# Fitting a nanobody to a mixed aromatic and charged surface

The chemical problem at this site was that oily and charged groups lay close together. Exposed aromatic rings offered surface to bury, but covering the neighboring acidic and basic side chains could strip away their water without giving them new partners. The target was an Fe/B12 periplasmic-binding domain-containing protein from Chroogloeocystis siderophila, and the binder was a 118-residue nanobody (VHH). All structures and binding effects described here were computed, and none was measured.

Target sequence: MGKTCVPLNPQRVVTIDPFSLENVLAFGIQPVGVAASSDWLEDRDYLRDSLLNIETVGDFTQPSLEKILTLKPDLILGLTEDKKIYSQLMQIAPTILFDFASSGQWKDILMHNAETLGMTDVANQLMMAYSEALLKVE

Starting nanobody: EVQLVESGGGLVQPGGSLRLSCTASGMISFILGMGWYRQAPGNQRELAATISYRGNTDYADSVKGRFTISRDKNTVYLQMNSLKPEDTAVYYCHLRDYLSPGDVRDYWGQGTQVTVSS

Here is the predicted structure of the unmutated complex.
Amino acid sequence: MGKTCVPLNPQRVVTIDPFSLENVLAFGIQPVGVAASSDWLEDRDYLRDSLLNIETVGDFTQPSLEKILTLKPDLILGLTEDKKIYSQLMQIAPTILFDFASSGQWKDILMHNAETLGMTDVANQLMMAYSEALLKVE
Amino acid sequence: EVQLVESGGGLVQPGGSLRLSCTASGMISFILGMGWYRQAPGNQRELAATISYRGNTDYADSVKGRFTISRDKNTVYLQMNSLKPEDTAVYYCHLRDYLSPGDVRDYWGQGTQVTVSS
């Protein structure tokens, strides 16, 4: 799903999975719409303030294409689990679906999101922090 | 902490059917997927079927067309038709939970025995 022409500086980002959502927020980007389950958000107070003024476009298991369309995004981020609706998402905006087949691939996905958003330096810093935290938990 | 409780195993004749179920409980964050793995005596545990949070399914070649995985919220099912002696194994429920970037956890049930014998 990676043949999409991505704008150099996206302004209206929609995320439809929890990994993409947490990535764009960590990069300091405010999405215009998020697919998010209310139960999932209730356990994450740190996200509530970040998402206060952001439109919910369905939940992670059932993103609302209708609501996404009304937001007029210029970039949609999701995982390859959304491949069945990829053509529909592309009719709305450039769409990148990342392969999250195992926990070991999260670093590659984060770096690809960072490259897409022009945030490679921030992502490198986050990768250093994640690697340090994982070693200490051992 | 997530707990997985399996049911539906048992003894069945070749050609018969069984329906396994597995219910997850506890502090679940976001289920990326659920599935069934199986392990026959002397073998390594192998994938039988998985279903993602979007409903995308994957099956081992040896069970395609005979097994059907499905999910309803925190419960995953495996409909096993046209059972063969080769399907005899302990079937383990699996759940992959997303907590945060870099914290994805795998949970396993204790297993349920399926025996296909004349």
């Amino acid at each position: 799903m990676g043949k999409t022409c991505v704008p150099l500086n996206p302004q209206r980002v929609v995320t439809i999975d929890p990994f993409s959502l947490e990535n764009v927020l960590a990069f300091g980007i405010q999405p215009v719409g998020v697919a998010a389950s209310s139960d999932w958000l209730e356990d994450r107070d740190y996200l509530r303030d970040s998402l206060l003024n952001i439109e919910t476009v369905g939940d992670f298991t059932q993103p609302s294409l209708e609501k996404i369309l009304t937001l007029k995004p210029d970039l949609i981020l999701g995982l390859t689990e959304d491949k069945k609706i990829y053509s529909q998402l592309m009719q709305i905006a450039p769409t990148i679906l990342f392969d999250f087949a195992s926990s070991g691939q999260w670093k590659d996905i984060l770096m690809h999101n960072a490259e897409t958003l022009g945030m490679t330096d921030v992502a490198n810093q986050l990768m250093m922090a994640y690697s340090e935290a994982l070693l200490k938990v051992e | 902490e997530v707990q997985l409780v399996e049911s539906g195993g048992g003894l069945v004749q070749p050609g018969g059917s069984l329906r396994l179920s597995c219910t997850a409980s506890g502090m679940i964050s976001f289920i990326l997927g659920m599935g069934w793995y199986r392990q026959a005596p002397g073998n390594q545990r192998e994938l039988a079927a998985t279903i993602s949070y979007r409903g995308n399914t994957d099956y081992a070649d040896s069970v395609k067309g005979r097994f059907t995985i499905s999910r309803d919220k925190n419960t995953v099912y495996l409909q096993m038709n046209s059972l063969k002696p080769e399907d005899t194994a302990v079937y383990y429920c699996h759940l992959r939970d997303y907590l945060s970037p870099g914290d994805v956890r795998d949970y396993w049930g204790q297993g349920t025995q399926v025996t296909v014998s004349s």

Numbering ran sequentially along each chain, without an antibody numbering scheme. A script chose the edits, and each design was made from and compared with the best one so far, called the parent sequence.

## CDR1 and the target's Phe100

The first design put glutamate in place of Leu32, a CDR1 residue that rested against the target's Phe100. Predicted binding was much weaker. No reliable binding pose emerged, plausibly because a carboxylate is costly to desolvate against an aromatic ring.

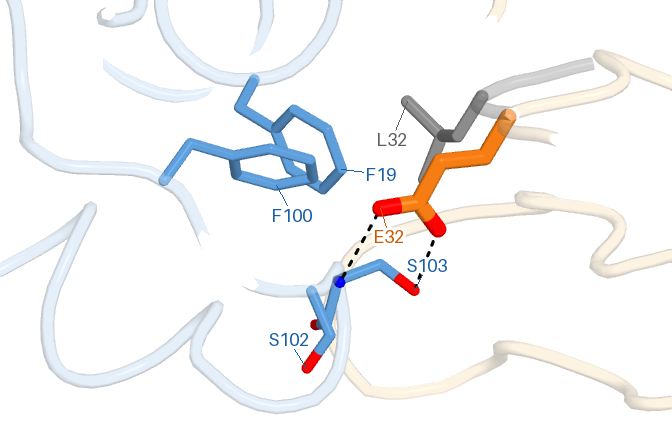
Glutamate in place of Leu32 near the target's Phe19 and Phe100, with the old side chain gray, the new one orange and target residues blue. The close-ups each come from a single predicted structure, whose polar contacts are dashed; a bond that most other predictions lack is treated as absent in the text.

The next design had phenylalanine in place of Leu32 and tyrosine in place of Val104 in CDR3. Both original residues touched the target's Phe100. The calculation disfavored the pair and left the pose uncertain. Two added rings may have crowded that spot, though neither edit was tested alone.

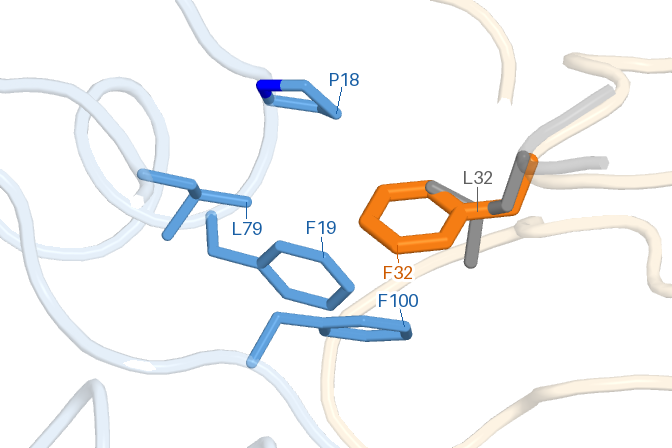
Phenylalanine in place of Leu32, with the target's Pro18, Phe19, Leu79 and Phe100.

## CDR2 and the target's loops

Arginine in place of Tyr53 changed a CDR2 residue that lay against the target's Phe60, Thr61 and Glu81. Computed binding went down sharply, with no dependable pose. Nearby acids might have suited a positive charge, but arginine apparently could not substitute for the ring's packing.

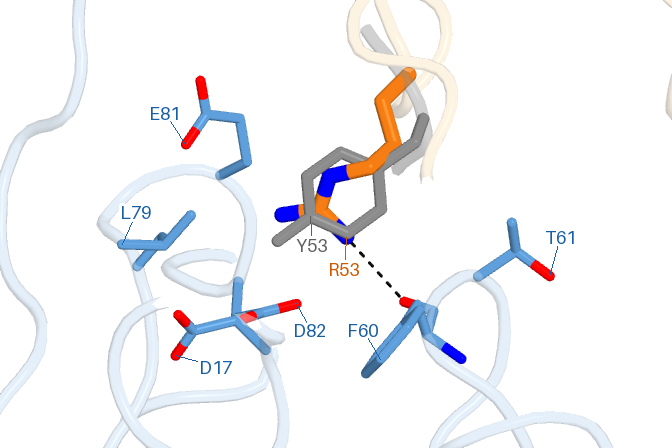
Arginine in place of Tyr53, with the target's Phe60, Thr61, Glu81 and Asp82.

Another design combined alanine in place of Tyr53 with proline in place of Arg54. That arginine formed a salt bridge with the target's Asp82, hydrogen-bonded to the backbone of Ile16 and Phe60, and touched Pro63 and Glu81. The design was far inferior by the score and could not be placed with confidence. Losing two well-connected side chains while constraining the backbone offered several possible causes.

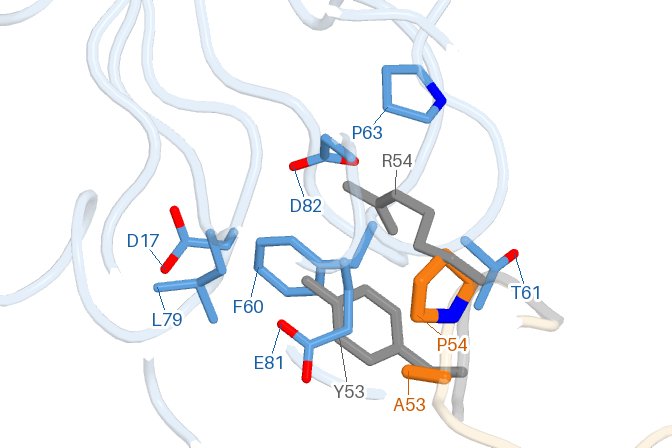
Alanine in place of Tyr53 and proline in place of Arg54, laid onto the earlier design's pose near the target's Phe60, Glu81 and Asp82.

## Around the target's Arg44

In CDR1, histidine in place of Ser29 came with tyrosine in place of Phe30. The serine hydrogen-bonded to the target's Arg44, while the phenylalanine nestled among Pro18, Trp40 and Phe60. The modelled interaction got much weaker, and no trustworthy pose remained. Histidine may have been too bulky, or the tyrosine hydroxyl may have lacked a partner in that oily cluster.

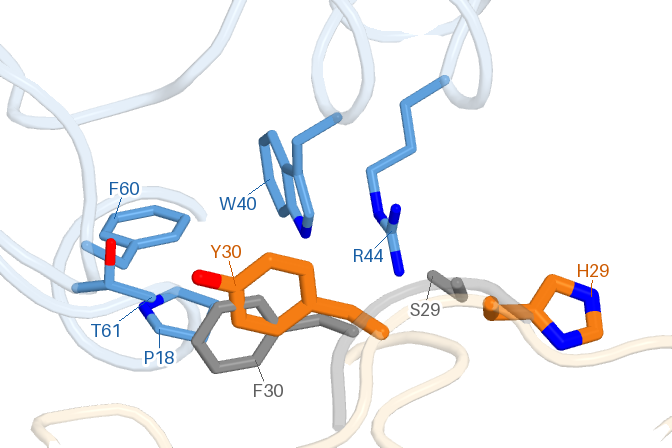
Histidine in place of Ser29 and tyrosine in place of Phe30, with the target's Pro18, Trp40, Arg44 and Phe60.

Proline in place of Leu99 altered a CDR3 residue whose backbone hydrogen-bonded to the target's Arg44. Predicted binding was weaker. The pose was unresolved, but proline's restricted geometry could have pulled that stretch of backbone out of position.

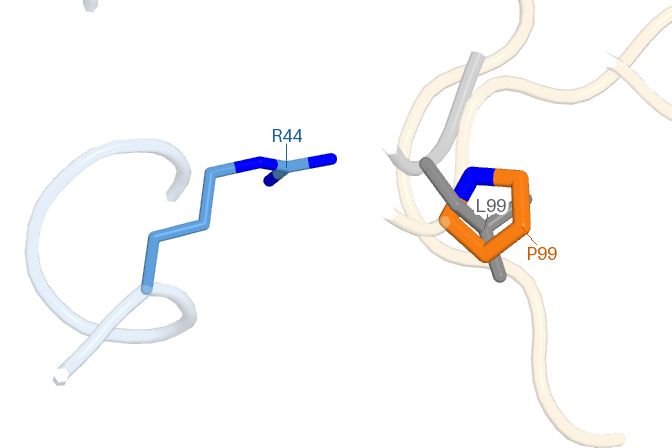
Proline in place of Leu99, beside the target's Arg44.

## CDR2 and the helical patch under CDR3

The following design carried phenylalanine in place of Gly55, which grazed the target's Lys84, and methionine in place of Pro101, which touched its Phe19 and Glu22. The calculation favored this design, and it became the parent sequence. Met101 stayed against Glu22 and added a hydrogen bond to it through its own backbone, possibly using the amide hydrogen that proline lacks. Phe55 made no persistent contact, while Arg54 gained contact with the target's Thr61 and lost its bonds to the Ile16 and Phe60 backbone. Neither edit could be credited separately.

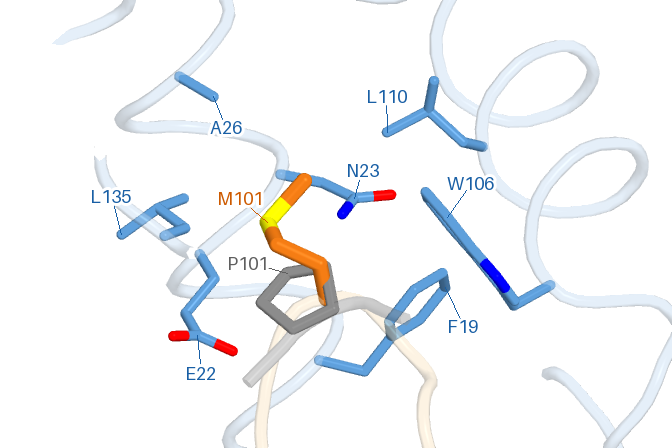
Methionine in place of Pro101, with the target's Phe19, Glu22, Asn23, Trp106 and Leu110.

Threonine in place of Arg54 was then paired with arginine in place of Met101. In the parent sequence, Arg54 held its salt bridge to the target's Asp82, bonded to the Thr61 backbone and touched Pro63 and Glu81, while Met101 engaged Glu22. Computed binding went up, and both edits were carried forward. Thr54 sat against Thr61 and Glu81 and hydrogen-bonded to the Glu81 backbone, and the binder's Asn56 gained a bond to the target's Lys84. Arg101 kept the backbone bond to Glu22 and reached the target's Tyr130. The salt bridge was evidently dispensable.

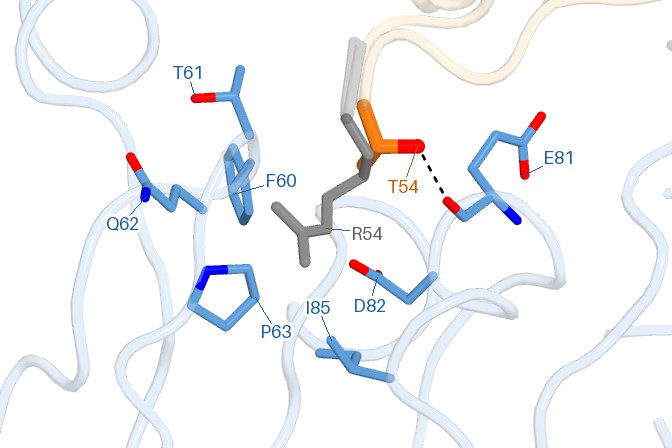
Threonine in place of Arg54, with the target's Thr61, Pro63, Glu81 and Asp82.

Methionine in place of Arg101 came next, reversing one of those edits at the residue that contacted the target's Glu22 and Tyr130. The modelled interaction got stronger, making this the new parent sequence. Met101 retained the backbone bond and now lay against the target's Phe19, Glu22, Asn23, Trp106 and Leu110. A flexible, uncharged chain probably suited this largely hydrophobic helical patch better than a guanidinium group did.

This design also differed from the earlier Met101 parent only at position 54, which isolated threonine as a predicted improvement over arginine. A short polar residue may have fitted between the target's loops more comfortably.

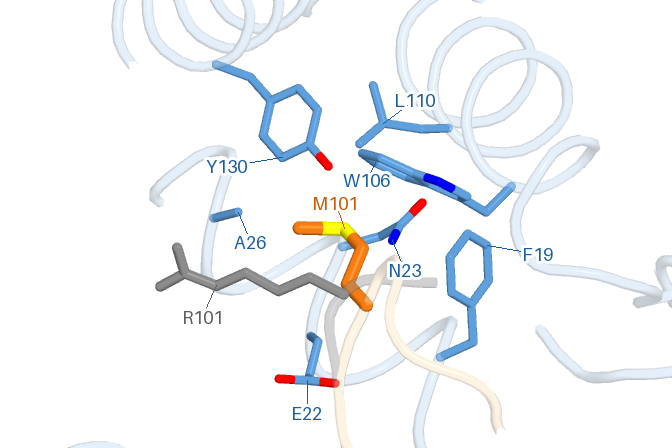
Methionine in place of Arg101, with the target's Phe19, Glu22, Asn23, Trp106, Leu110 and Tyr130.

## The CDR2 rings and the edge of CDR3

One design used tryptophan in place of both Tyr53 and Phe55. The tyrosine lay on the target's Phe60, Thr61 and Glu81, whereas the phenylalanine only brushed Lys84. Predicted binding was far weaker, and no convincing pose was found. An indole may have been too large at position 53, although the other tryptophan could have contributed.

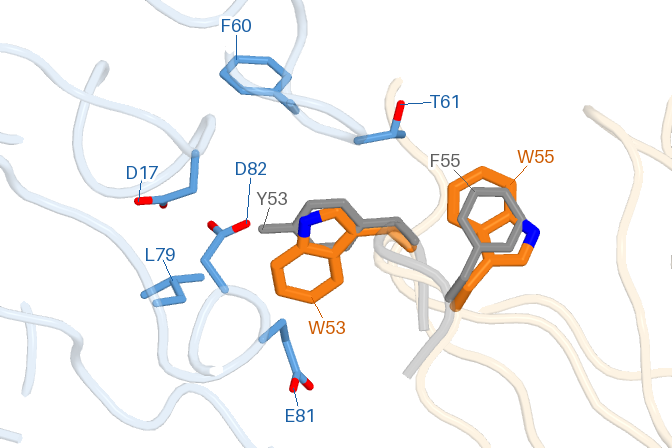
Tryptophan in place of Tyr53 and Phe55, with the target's Phe60, Thr61, Glu81 and Asp82.

In CDR3, aspartate in place of Ser100 accompanied alanine in place of Gly102. The old residues made only glancing contact with the target's Glu22 and Trp106, respectively. Computed binding was essentially unchanged, so the parent sequence stayed. Asp100 remained peripheral, Ala102 settled on Trp106, and the binder's Tyr98 gained a bond to the target's Pro18 backbone. Met101 picked up the target's Ala26 but lost Asn23 and Trp106, so gains and losses may have cancelled.

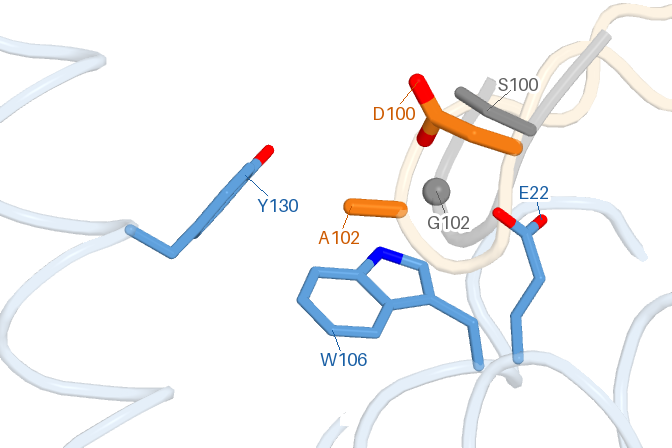
Aspartate in place of Ser100 and alanine in place of Gly102, with the target's Glu22, Trp106 and Tyr130.

Threonine in place of Ser52, by then barely in contact with the target's Glu81, was tried with alanine in place of Tyr53, the ring against Phe60, Thr61 and Glu81. The calculation strongly disfavored the combination. Thr52 had no lasting contact, and Ala53 merely skimmed Thr61. The binder's Thr54 lost its packing on Glu81, and its Tyr98 came off the target's Phe100. New bonds from the binder's Ser29 and Arg96 did not compensate, and the missing ring was the likelier cause, though it was not isolated.

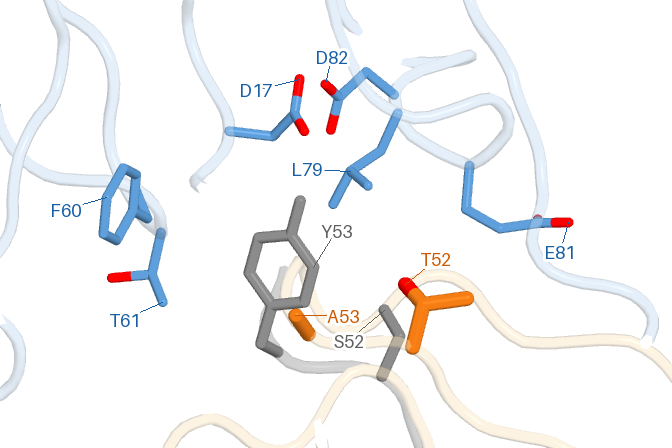
Threonine in place of Ser52 and alanine in place of Tyr53, with the target's Phe60, Thr61 and Glu81.

Proline in place of Val104 changed the CDR3 residue resting on the target's Phe100. By the score it was about level with the parent sequence, and it was not kept. Pro104 preserved that contact, while the binder's Asp103 newly touched the target's Ser103 and bonded to its Gly104 backbone. Either compact nonpolar side chain seemed adequate here.

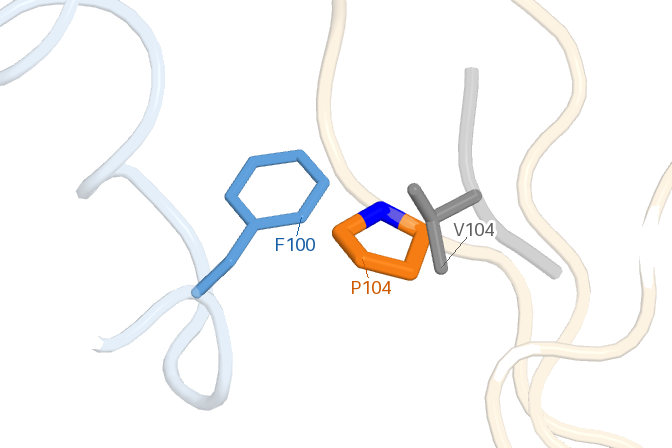
Proline in place of Val104, against the target's Phe100.

A further design had histidine in place of Tyr53, on the target's Phe60, Thr61 and Glu81, and asparagine in place of Ser100, at the fringe of Glu22. The modelled interaction got considerably weaker. His53 kept Phe60 and Glu81 but lost Thr61, and Asn100 only grazed the target's Glu22 and Tyr46. The binder's Tyr98 also lost the target's Trp40, and Met101 lost Phe19 and Asn23. The smaller, more polar ring may have covered too little surface, but the edits could not be separated.

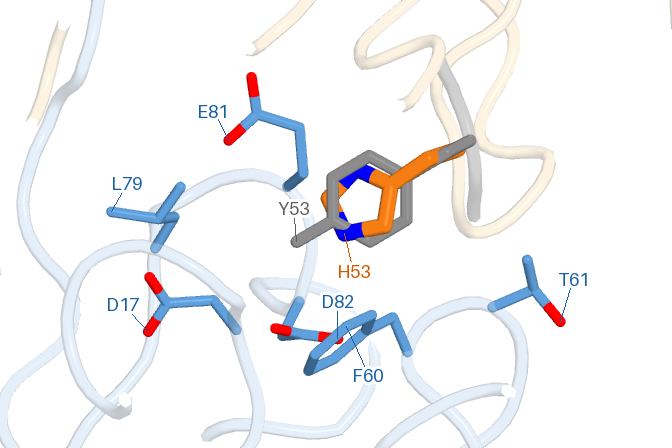
Histidine in place of Tyr53, with the target's Phe60, Thr61 and Glu81.

Leucine in place of Tyr53 was a single edit at the same contact with the target's Phe60, Thr61 and Glu81. Computed binding went down steeply. Leu53 touched only Thr61, suggesting that hydrophobicity alone was insufficient and that tyrosine's flat shape and reach mattered.

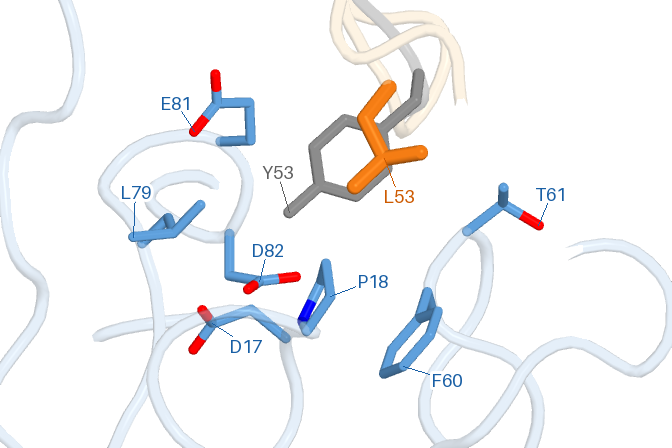
Leucine in place of Tyr53, with the target's Phe60, Thr61, Leu79 and Glu81.

## Residues flanking the main contacts

Tyrosine in place of Thr54 was combined with methionine in place of Gly102. The threonine touched the target's Thr61 and bonded to its Glu81 backbone, while the glycine scarcely reached Trp106. This design was greatly inferior by the score. Tyr54 spread over the target's Thr61, Pro63, Asp82 and Ile85 but gave up the backbone bond, and Met102 touched Trp106 and Tyr130. New polar contacts appeared, including a salt bridge from the binder's Asp58 to the target's Lys83. However, the binder's Tyr53, Tyr98 and Met101 lost the target's Thr61, Phe100 and Trp106, respectively, so the added bulk probably displaced better-fitting neighbors.

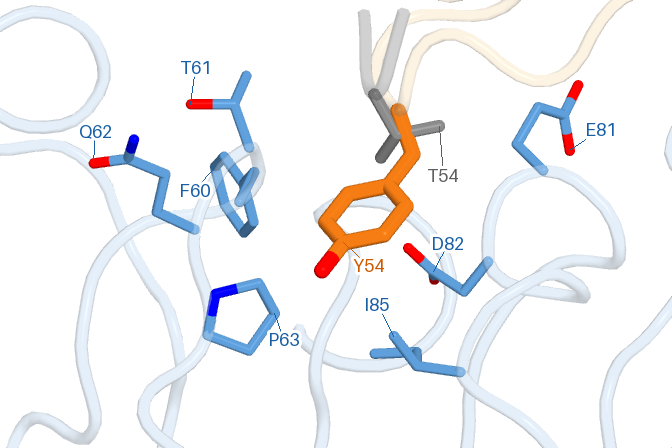
Tyrosine in place of Thr54, with the target's Thr61, Pro63, Glu81, Asp82 and Ile85.

Aspartate in place of Ser100 was then tested alone, where the serine lightly touched the target's Glu22. Predicted binding was weaker. The contact remained marginal and did not explain the drop, although repulsion between the two acids was plausible. The earlier neutral pairing suggested that Ala102 had offset this cost.

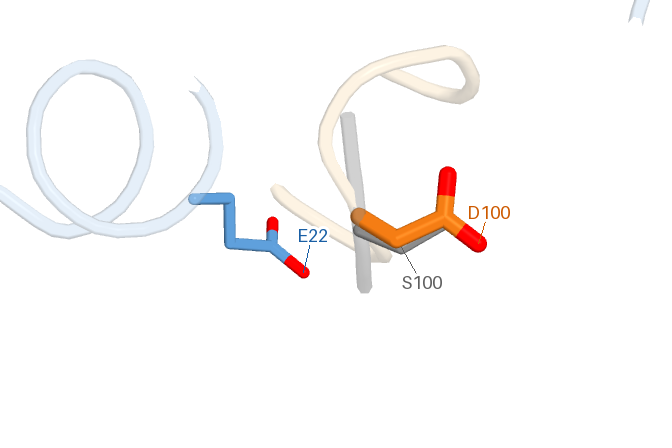
Aspartate in place of Ser100, beside the target's Glu22.

Asparagine in place of Ser29 came with serine in place of Asn56. Ser29 hydrogen-bonded to the target's Arg44, and Asn56 bonded to its Glu81 backbone while leaning on Lys84. The pair was disfavored by the calculation. Asn29 only brushed the target's Trp40 and Arg44, Ser56 hardly reached Glu81, and the binder's Met101 lost Asn23. Both edits remained polar, yet both hydrogen bonds vanished, suggesting that side-chain length mattered.

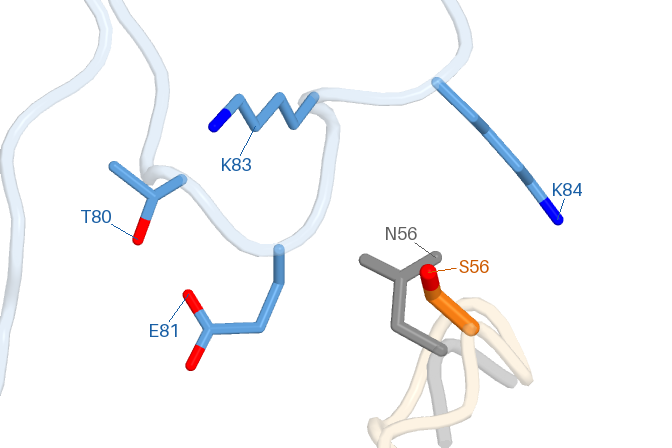
Serine in place of Asn56, with the target's Thr80, Glu81, Lys83 and Lys84.

## What the target asked of a binder

The best design overall carried threonine in place of Arg54, phenylalanine in place of Gly55 and methionine in place of Pro101. Its predicted binding was much stronger than that of the starting nanobody, with moderate confidence in the modelled interface.

Final nanobody: EVQLVESGGGLVQPGGSLRLSCTASGMISFILGMGWYRQAPGNQRELAATISYTFNTDYADSVKGRFTISRDKNTVYLQMNSLKPEDTAVYYCHLRDYLSMGDVRDYWGQGTQVTVSS

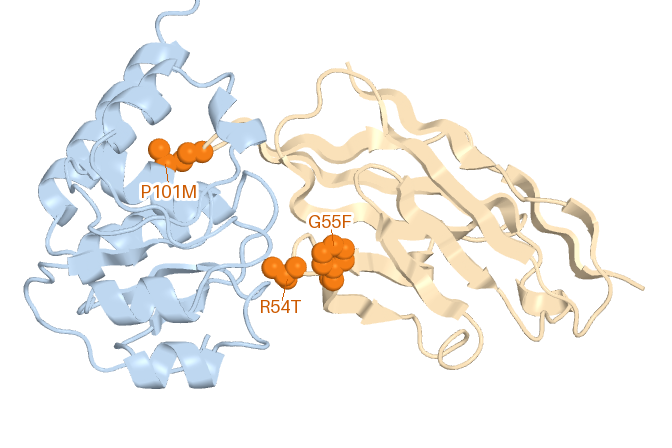
The final complex, with the target pale blue, the binder pale orange and side chains that differ from the start as orange spheres.

The predictions favored hydrophobic side chains closely matched to the target's aromatic surface. Tyrosine at binder position 53 covered the target's Phe60, Thr61 and Glu81, and every design that replaced it scored far lower. Methionine at 101 suited the patch formed by the target's Phe19, Trp106 and Leu110. The binder's Phe30 met the target's Pro18, Trp40 and Phe60, while Leu32 and a compact residue at 104 lay against Phe100. The binder's Tyr98, never edited, spanned much of this surface and bonded to the target's Glu22. Phe55 was carried along without evidence of a role of its own.

For polar contacts, the predictions favored neutral groups with the appropriate reach: the binder's Thr54 and Asn56 against the target's Glu81 backbone, Ser29 and the Leu99 backbone against Arg44, and the Met101 backbone against Glu22. They argued against charge at binder positions 32, 53 and 101, an acid introduced alone at 100, and proline at 99. On the less direct evidence of paired edits, they also disfavored extra bulk beside contacts that already fitted.